# Side-chain substitutions in a minibinder against a DUF3168 protein

The target was a DUF3168 domain-containing protein from *Mesorhizobium*.

Target sequence: MPGYEDRREAILVRLYELMQTVDASFDPKRNVSELPDTARYVVLLDGAEHSVGTIPGRRSASEPPPQLIEMTPEVQFRVATKVKDATNVGTTLNLLRSQLIGIVLTDPTLLALTGRGQSAHYEGAQPATAQGRSTEGGIGVAFTITYLLRPGRAAA

Starting binder sequence: GLSRKEKLRLFRSIMRQFRKRVRAIRRRGRERGAPAEAAREEAGLAARTRRALELYLTPAEIAEFAAL

Predicted complex (target, then binder):
Amino acid sequence: MPGYEDRREAILVRLYELMQTVDASFDPKRNVSELPDTARYVVLLDGAEHSVGTIPGRRSASEPPPQLIEMTPEVQFRVATKVKDATNVGTTLNLLRSQLIGIVLTDPTLLALTGRGQSAHYEGAQPATAQGRSTEGGIGVAFTITYLLRPGRAAA
Amino acid sequence: GLSRKEKLRLFRSIMRQFRKRVRAIRRRGRERGAPAEAAREEAGLAARTRRALELYLTPAEIAEFAAL
């Protein structure tokens, strides 16, 4: 067998691909710390991960038990609205949220990467009104995704 | 599948990590003077911990193991 499989990046890359399928007019970004002043963009924030616990069972002395890892990625849709007719921004963002949830929670490629083939969960969404303006908007859509980390002995 | 003994060990391993993370959350809340934020963070962690348990255990098994 090749070294060990680390599924974190594969899961994040798949999320990045999936978020682009929601609305092609949104410019995709990843882990951007400052938000660009562009009309429409979508950002994947990788988020933290934490060990949740160890999966018991007999392993060889050289193979540690698998760990259950919890990821907390977030996808943000942003619309830079300087336009007076942006009265539908909230409706638009909520539709994008709804489409993203459906795509992420049902994608067979993503689910096959998770710990039990079904370890993706919608955690919630936070619409944002920057600087107190109700028509400028973004929505952050949070997920929890779990995978098994199976470190093995490095191949010689 | 996991045996009953393995399920109990899994339960205990997950709860051990949960308790470690709860202690960290509470410590940060004290250091920052932000107990309401810490409480919300802890509640979210508890919900996610329950879902992680449910990947491998039924609700009945969780209740049984919590009572031991």

All structures and binding effects described here were inferred by computation, not observed in experiments.

## 1. Y56L

Tyr56, in the binder's second helix, lay against the target loop residues Ile55 and Arg116. Replacing it with leucine decreased predicted affinity sharply.

The variant could not be placed reliably on the target, so its contacts were unknown. Leucine is hydrophobic but shorter than tyrosine, and it may have been unable to span both loop residues.

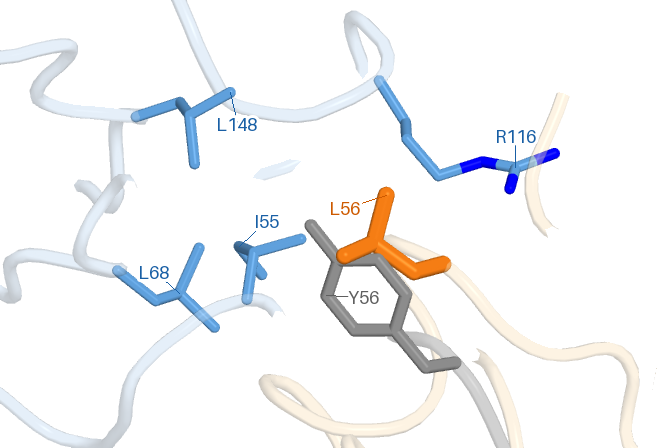
Y56L, with the old side chain in gray, the new one in orange, and target Ile55, Leu68, Arg116 and Leu148 in blue. In every panel, a dashed line is a polar contact in that particular model; the text counts only contacts that most of the models share.

## 2. L10K

In the binder's first helix, Leu10 touched target Ile55 and Pro56. With lysine in its place, the variant was expected to be a much weaker binder.

No dependable binding arrangement emerged. A likely reason was the cost of pressing a charged group against two nonpolar side chains, which cannot replace the water it sheds.

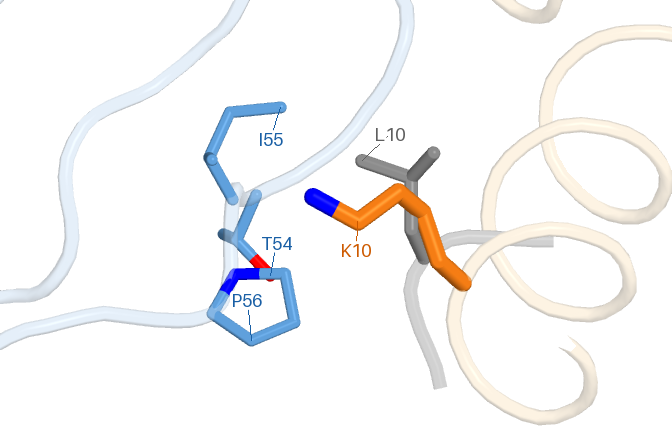
L10K beside target Thr54, Ile55 and Pro56.

## 3. R21E

This substitution reversed the charge of first-helix Arg21, which contacted target His50 and formed a salt bridge with target Glu70. Predicted affinity stayed about the same, and the starting design was retained.

The binder adopted a different pose, in which Glu21 met target Pro56. The tie therefore compared two binding arrangements and said little about the value of the original salt bridge.

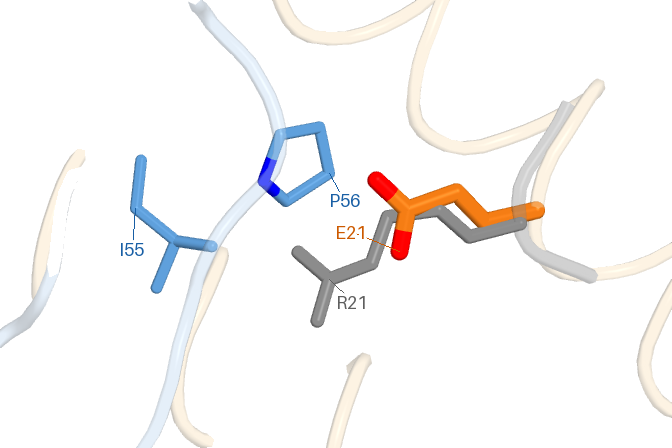
R21E near target Ile55 and Pro56, with the old binder laid onto the new pose.

## 4. Y56W

Binder Tyr56, the neighbor of target Ile55 and Arg116, was changed to tryptophan. The modelled interface deteriorated, though less than with leucine.

The binder's placement was uncertain. An aromatic ring may have preserved part of tyrosine's role, but neither replacement had its shape or its hydroxyl group.

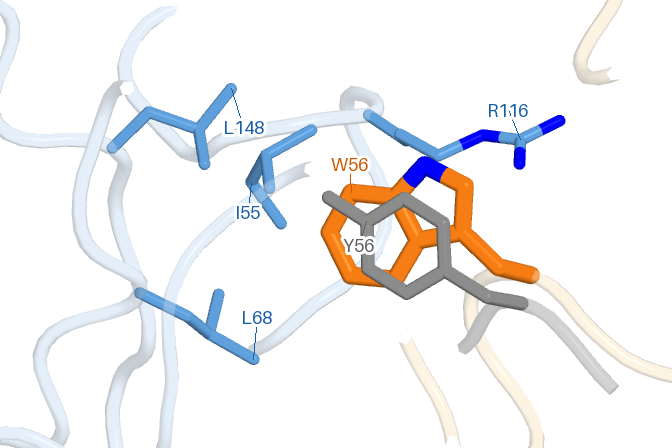
Y56W with target Ile55, Leu68, Arg116 and Leu148.

## 5. R51T

Threonine replaced Arg51 of the binder's second helix, which rested on target His121 and made a salt bridge with target Glu123. A large decrease in predicted affinity followed.

The complex was too uncertain to show new contacts. Short and uncharged, threonine probably could not reproduce either interaction, and its branching near the backbone also suits helices poorly.

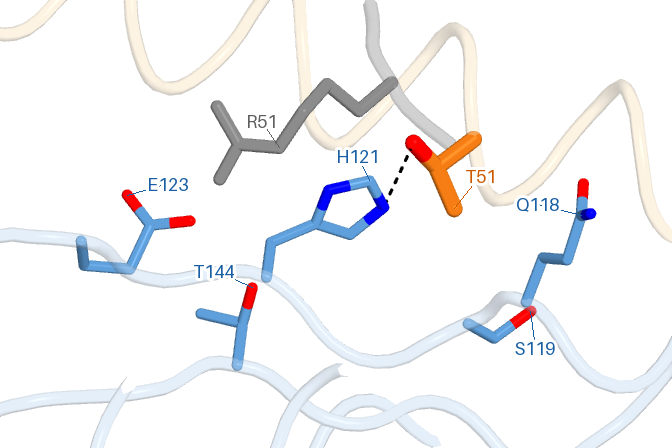
R51T near target Ser119, His121, Glu123 and Thr144.

## 6. S13P and I14F

Two neighbors in the binder's first helix changed together. Ser13, which hydrogen-bonded to the backbone of target Thr54, became proline, while Ile14, which touched target Val52, became phenylalanine. The modelled interface deteriorated severely.

No trustworthy pose was found. Proline lacks serine's hydroxyl and tends to break helices, which made it a suspect, but this variant alone could not separate the two substitutions.

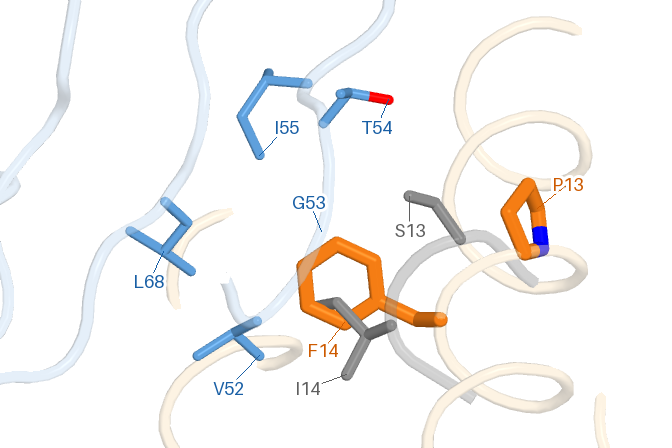
S13P and I14F alongside target Val52, Gly53, Thr54, Ile55 and Leu68.

## 7. S13E

Here binder Ser13, the hydrogen-bonding partner of the target's Thr54 backbone, became glutamate. The result was expected to be a weaker binder.

Its position on the target remained unresolved. A close approach to the target backbone plausibly left little room for a longer, charged side chain, and glutamate's carboxylate cannot donate a hydrogen bond as serine's hydroxyl can.

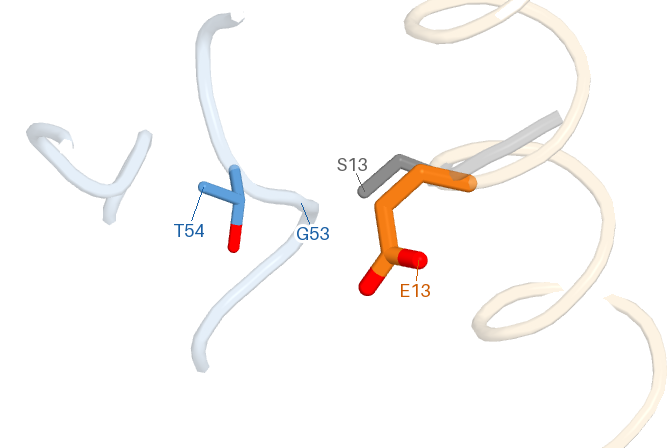
S13E next to target Gly53 and Thr54.

## 8. A52E

Ala52, in the binder's second helix, only grazed target Val52 and Leu68. When it became glutamate, predicted affinity decreased steeply.

New contacts could not be assigned reliably. Alanine's light contact need not have meant spare room: glutamate probably brought both bulk and charge up against a hydrophobic patch.

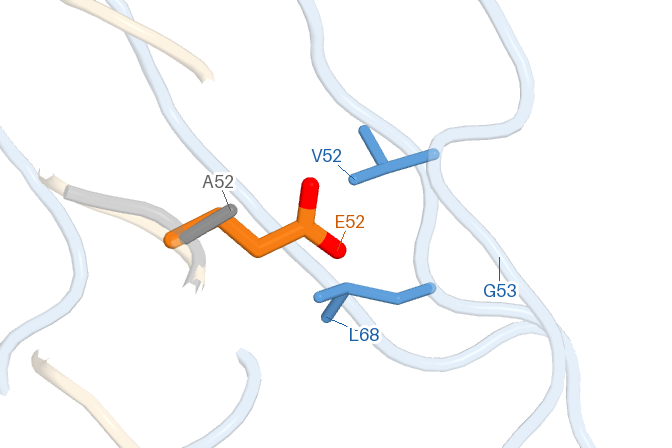
A52E near target Val52, Gly53 and Leu68, with the variant laid onto the earlier design's pose.

## 9. S13A and Y56W

Alanine replaced binder Ser13, removing the hydroxyl that bonded to the backbone of target Thr54, and tryptophan replaced binder Tyr56 beside target Ile55 and Arg116. This variant was expected to be a far weaker binder.

It had no well-defined pose. The decline exceeded that of Y56W alone, suggesting that losing the serine added a cost, although S13A was not tried by itself.

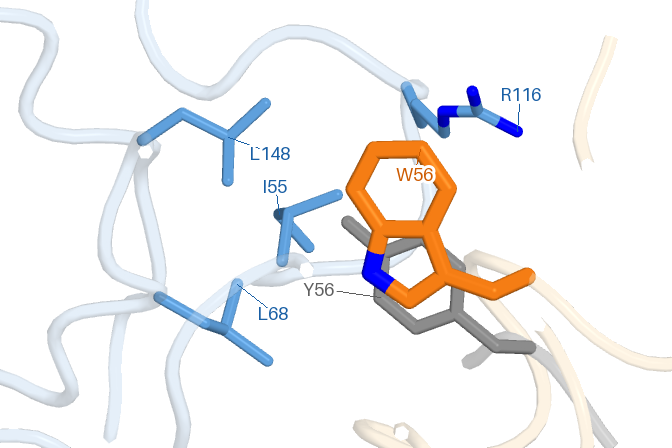
The Y56W substitution of this pair, with target Ile55, Leu68, Arg116 and Leu148.

## 10. L55A

Leu55 of the binder's second helix, nestled against target Leu68 and Ser119, was trimmed to alanine. The modelled interface deteriorated greatly, and the starting sequence remained the best design so far.

The variant could not be positioned with confidence. A lone methyl group presumably left uncovered much of the surface that leucine had buried.

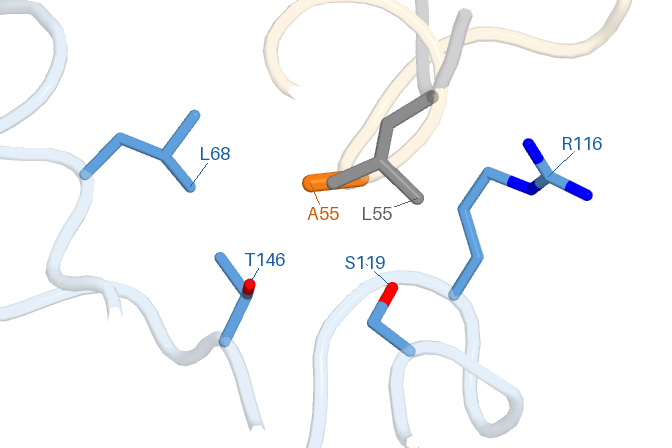
L55A among target Leu68, Arg116, Ser119 and Thr146.

## 11. I14F

Binder Ile14, whose partner was target Val52, became phenylalanine, this time with Ser13 intact. Predicted affinity increased greatly, and the variant became the best design so far.

Phe14 kept the contact with target Val52 and also reached Gly53, Ile55 and Leu68. Glycine has no side chain, so the ring probably found room to lie over it among the hydrophobic neighbors. The gain came even though binder Leu10 lost contact with target Ile55, and binder Leu55 with target Leu68. It also pointed to proline as the likely problem in variant 6.

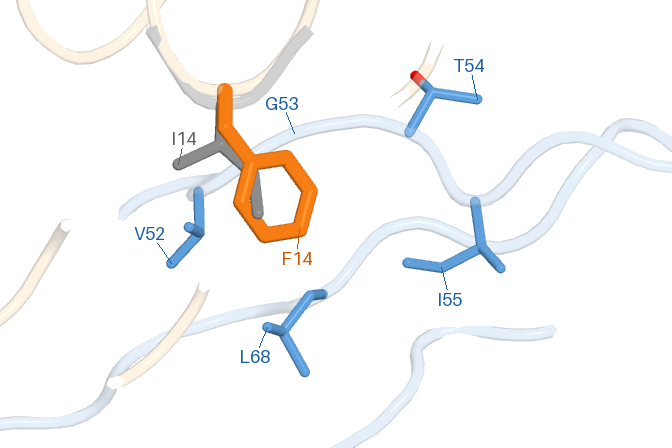
I14F with target Val52, Gly53, Thr54, Ile55 and Leu68.

## 12. A47R

Ala47, in the binder's second helix, had no consistent contact with the target. With arginine there, the modelled interface improved, and A47R was carried forward alongside I14F.

Arg47 formed a salt bridge with target Glu123, and binder Arg51 gained a hydrogen bond to target Thr144. Arginine's length apparently let a previously idle position deliver positive charge to this acidic residue.

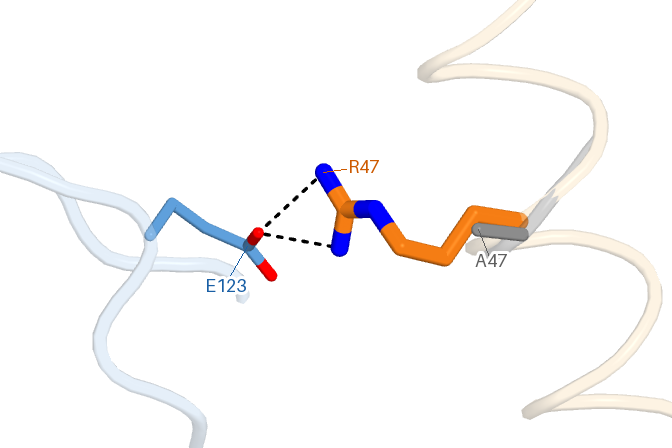
A47R and target Glu123.

## 13. F14L

Leucine replaced binder Phe14, which covered target Val52, Gly53, Ile55 and Leu68. Relative to the best design so far, predicted affinity decreased sharply, so phenylalanine stayed.

Leu14 reached only Val52 and Gly53. Binder Leu10 regained target Ile55 and binder Leu55 settled against target Arg116, but these contacts did not compensate. With both isoleucine and leucine falling short, the position appeared to need the ring's breadth as well as its hydrophobicity.

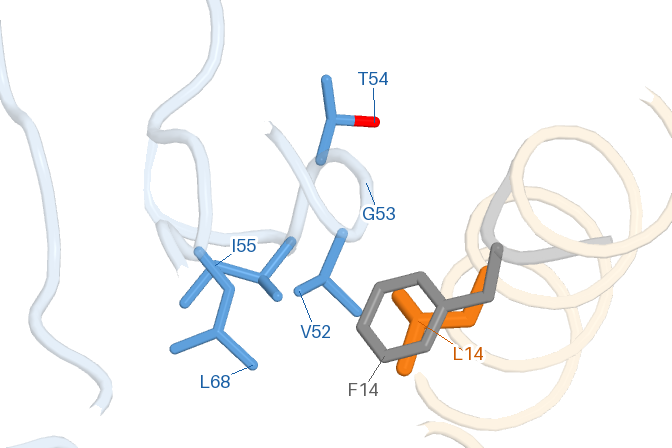
F14L beside target Val52, Gly53, Thr54, Ile55 and Leu68.

## 14. Q17N

Gln17, in the binder's first helix, leaned on target Val52. Shortening it to asparagine left predicted affinity essentially unchanged, and the substitution was not kept.

Asn17 still touched target Val52 and added hydrogen bonds to the backbone of Ser51 and Val52. These contacts did not explain the tie, though such bonds may merely replace ones otherwise made with water.

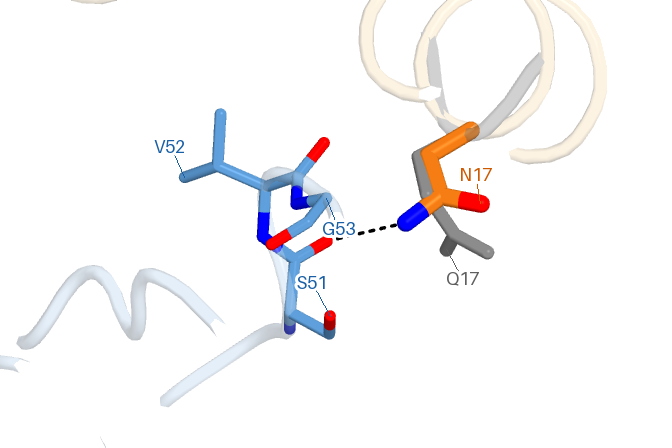
Q17N along target Ser51, Val52 and Gly53.

## 15. L2Y and L55M

Leu2, in the binder's N-terminal loop, just brushed target Pro56 and became tyrosine. Binder Leu55, whose backbone hydrogen-bonded to target Arg116, became methionine. The variant was expected to be a stronger binder, and both substitutions joined I14F and A47R in the best design so far.

Tyr2 rested against target Pro56. Met55 kept the backbone hydrogen bond and contacted target Leu68, Gly115, Arg116 and Ser119, while binder Leu10 recovered target Ile55. Aromatic rings often pair well with proline, and flexible methionine may have fitted the surface between strand and loop. Either substitution, or both, could have produced the gain.

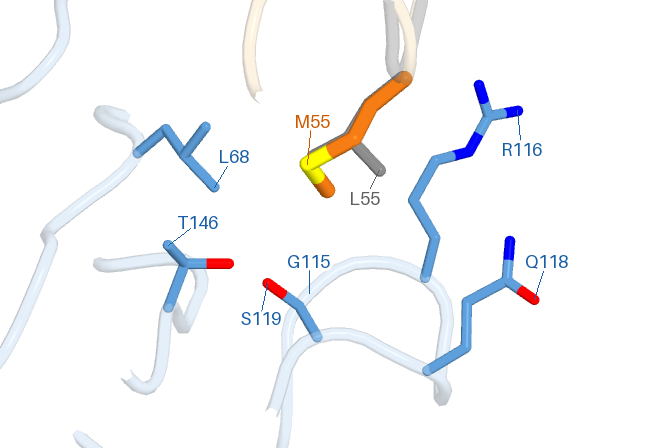
The L55M substitution of this pair, with target Leu68, Gly115, Arg116 and Ser119.

## 16. R47Y and R51L

Binder Arg47 and Arg51 both formed salt bridges with target Glu123, and Arg51 also touched target His121 and hydrogen-bonded to Thr144. They became tyrosine and leucine, respectively. The modelled interface deteriorated severely, and both arginines were retained.

Tyr47 found no lasting partner, and Leu51 only skimmed target His121. Binder Arg48 picked up a salt bridge to target Glu123, while binder Met55 lost target Leu68. Removing positive charge near Glu123 was a likely cause, consistent with R51T, but each substitution's share was unknown.

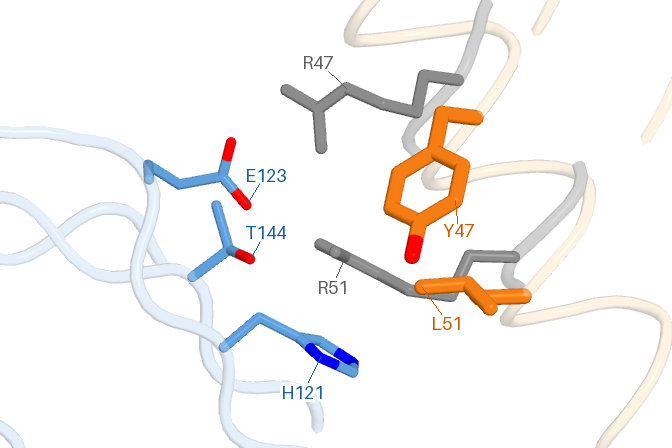
R47Y and R51L facing target His121, Glu123 and Thr144.

## The final design

The best design overall came from variant 15 and carried L2Y, I14F, A47R and L55M. Its interface was modelled with confidence, and it was expected to be a much stronger binder than the starting design.

Final binder sequence: GYSRKEKLRLFRSFMRQFRKRVRAIRRRGRERGAPAEAAREEAGLARRTRRALEMYLTPAEIAEFAAL

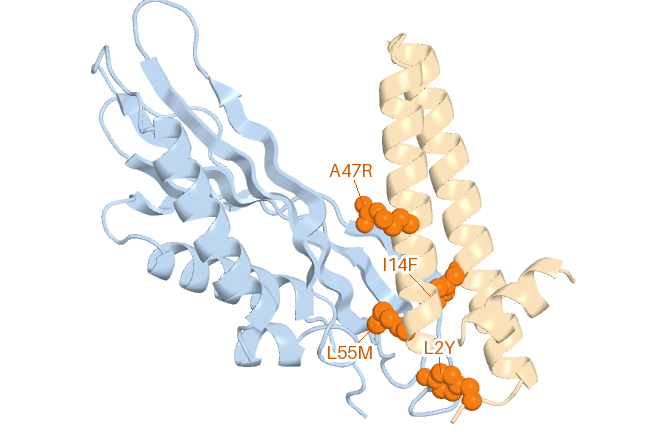
The final complex, with the target in pale blue, the binder in pale orange, and the side chains that differ from the start as orange spheres.

## What the predictions favored

On the binder's first helix, the predictions favored phenylalanine at position 14, spread over target Val52, Gly53, Ile55 and Leu68. Nonpolar Leu10 suited target Ile55 and Pro56, and the small hydroxyl side chain of Ser13 suited target Thr54. Positions 17 and 21 each tolerated the one substitution tried, although reversing the charge at 21 altered the pose.

On the second helix, they favored arginines at 47 and 51 opposite target Glu123, a small residue at 52, and tyrosine at 56 against target Ile55 and Arg116. Position 55 appeared to need a sizable nonpolar side chain, and the best result paired methionine there with Tyr2 on target Pro56. Binder Arg48 formed a salt bridge with target Glu70, but its importance was never tested.

The changes to avoid, by these predictions, were charge against the hydrophobic surface at 10 or 52, smaller side chains at 14, 55 or 56, tryptophan at 56, glutamate or probably proline at 13, and loss of the positive charge facing target Glu123.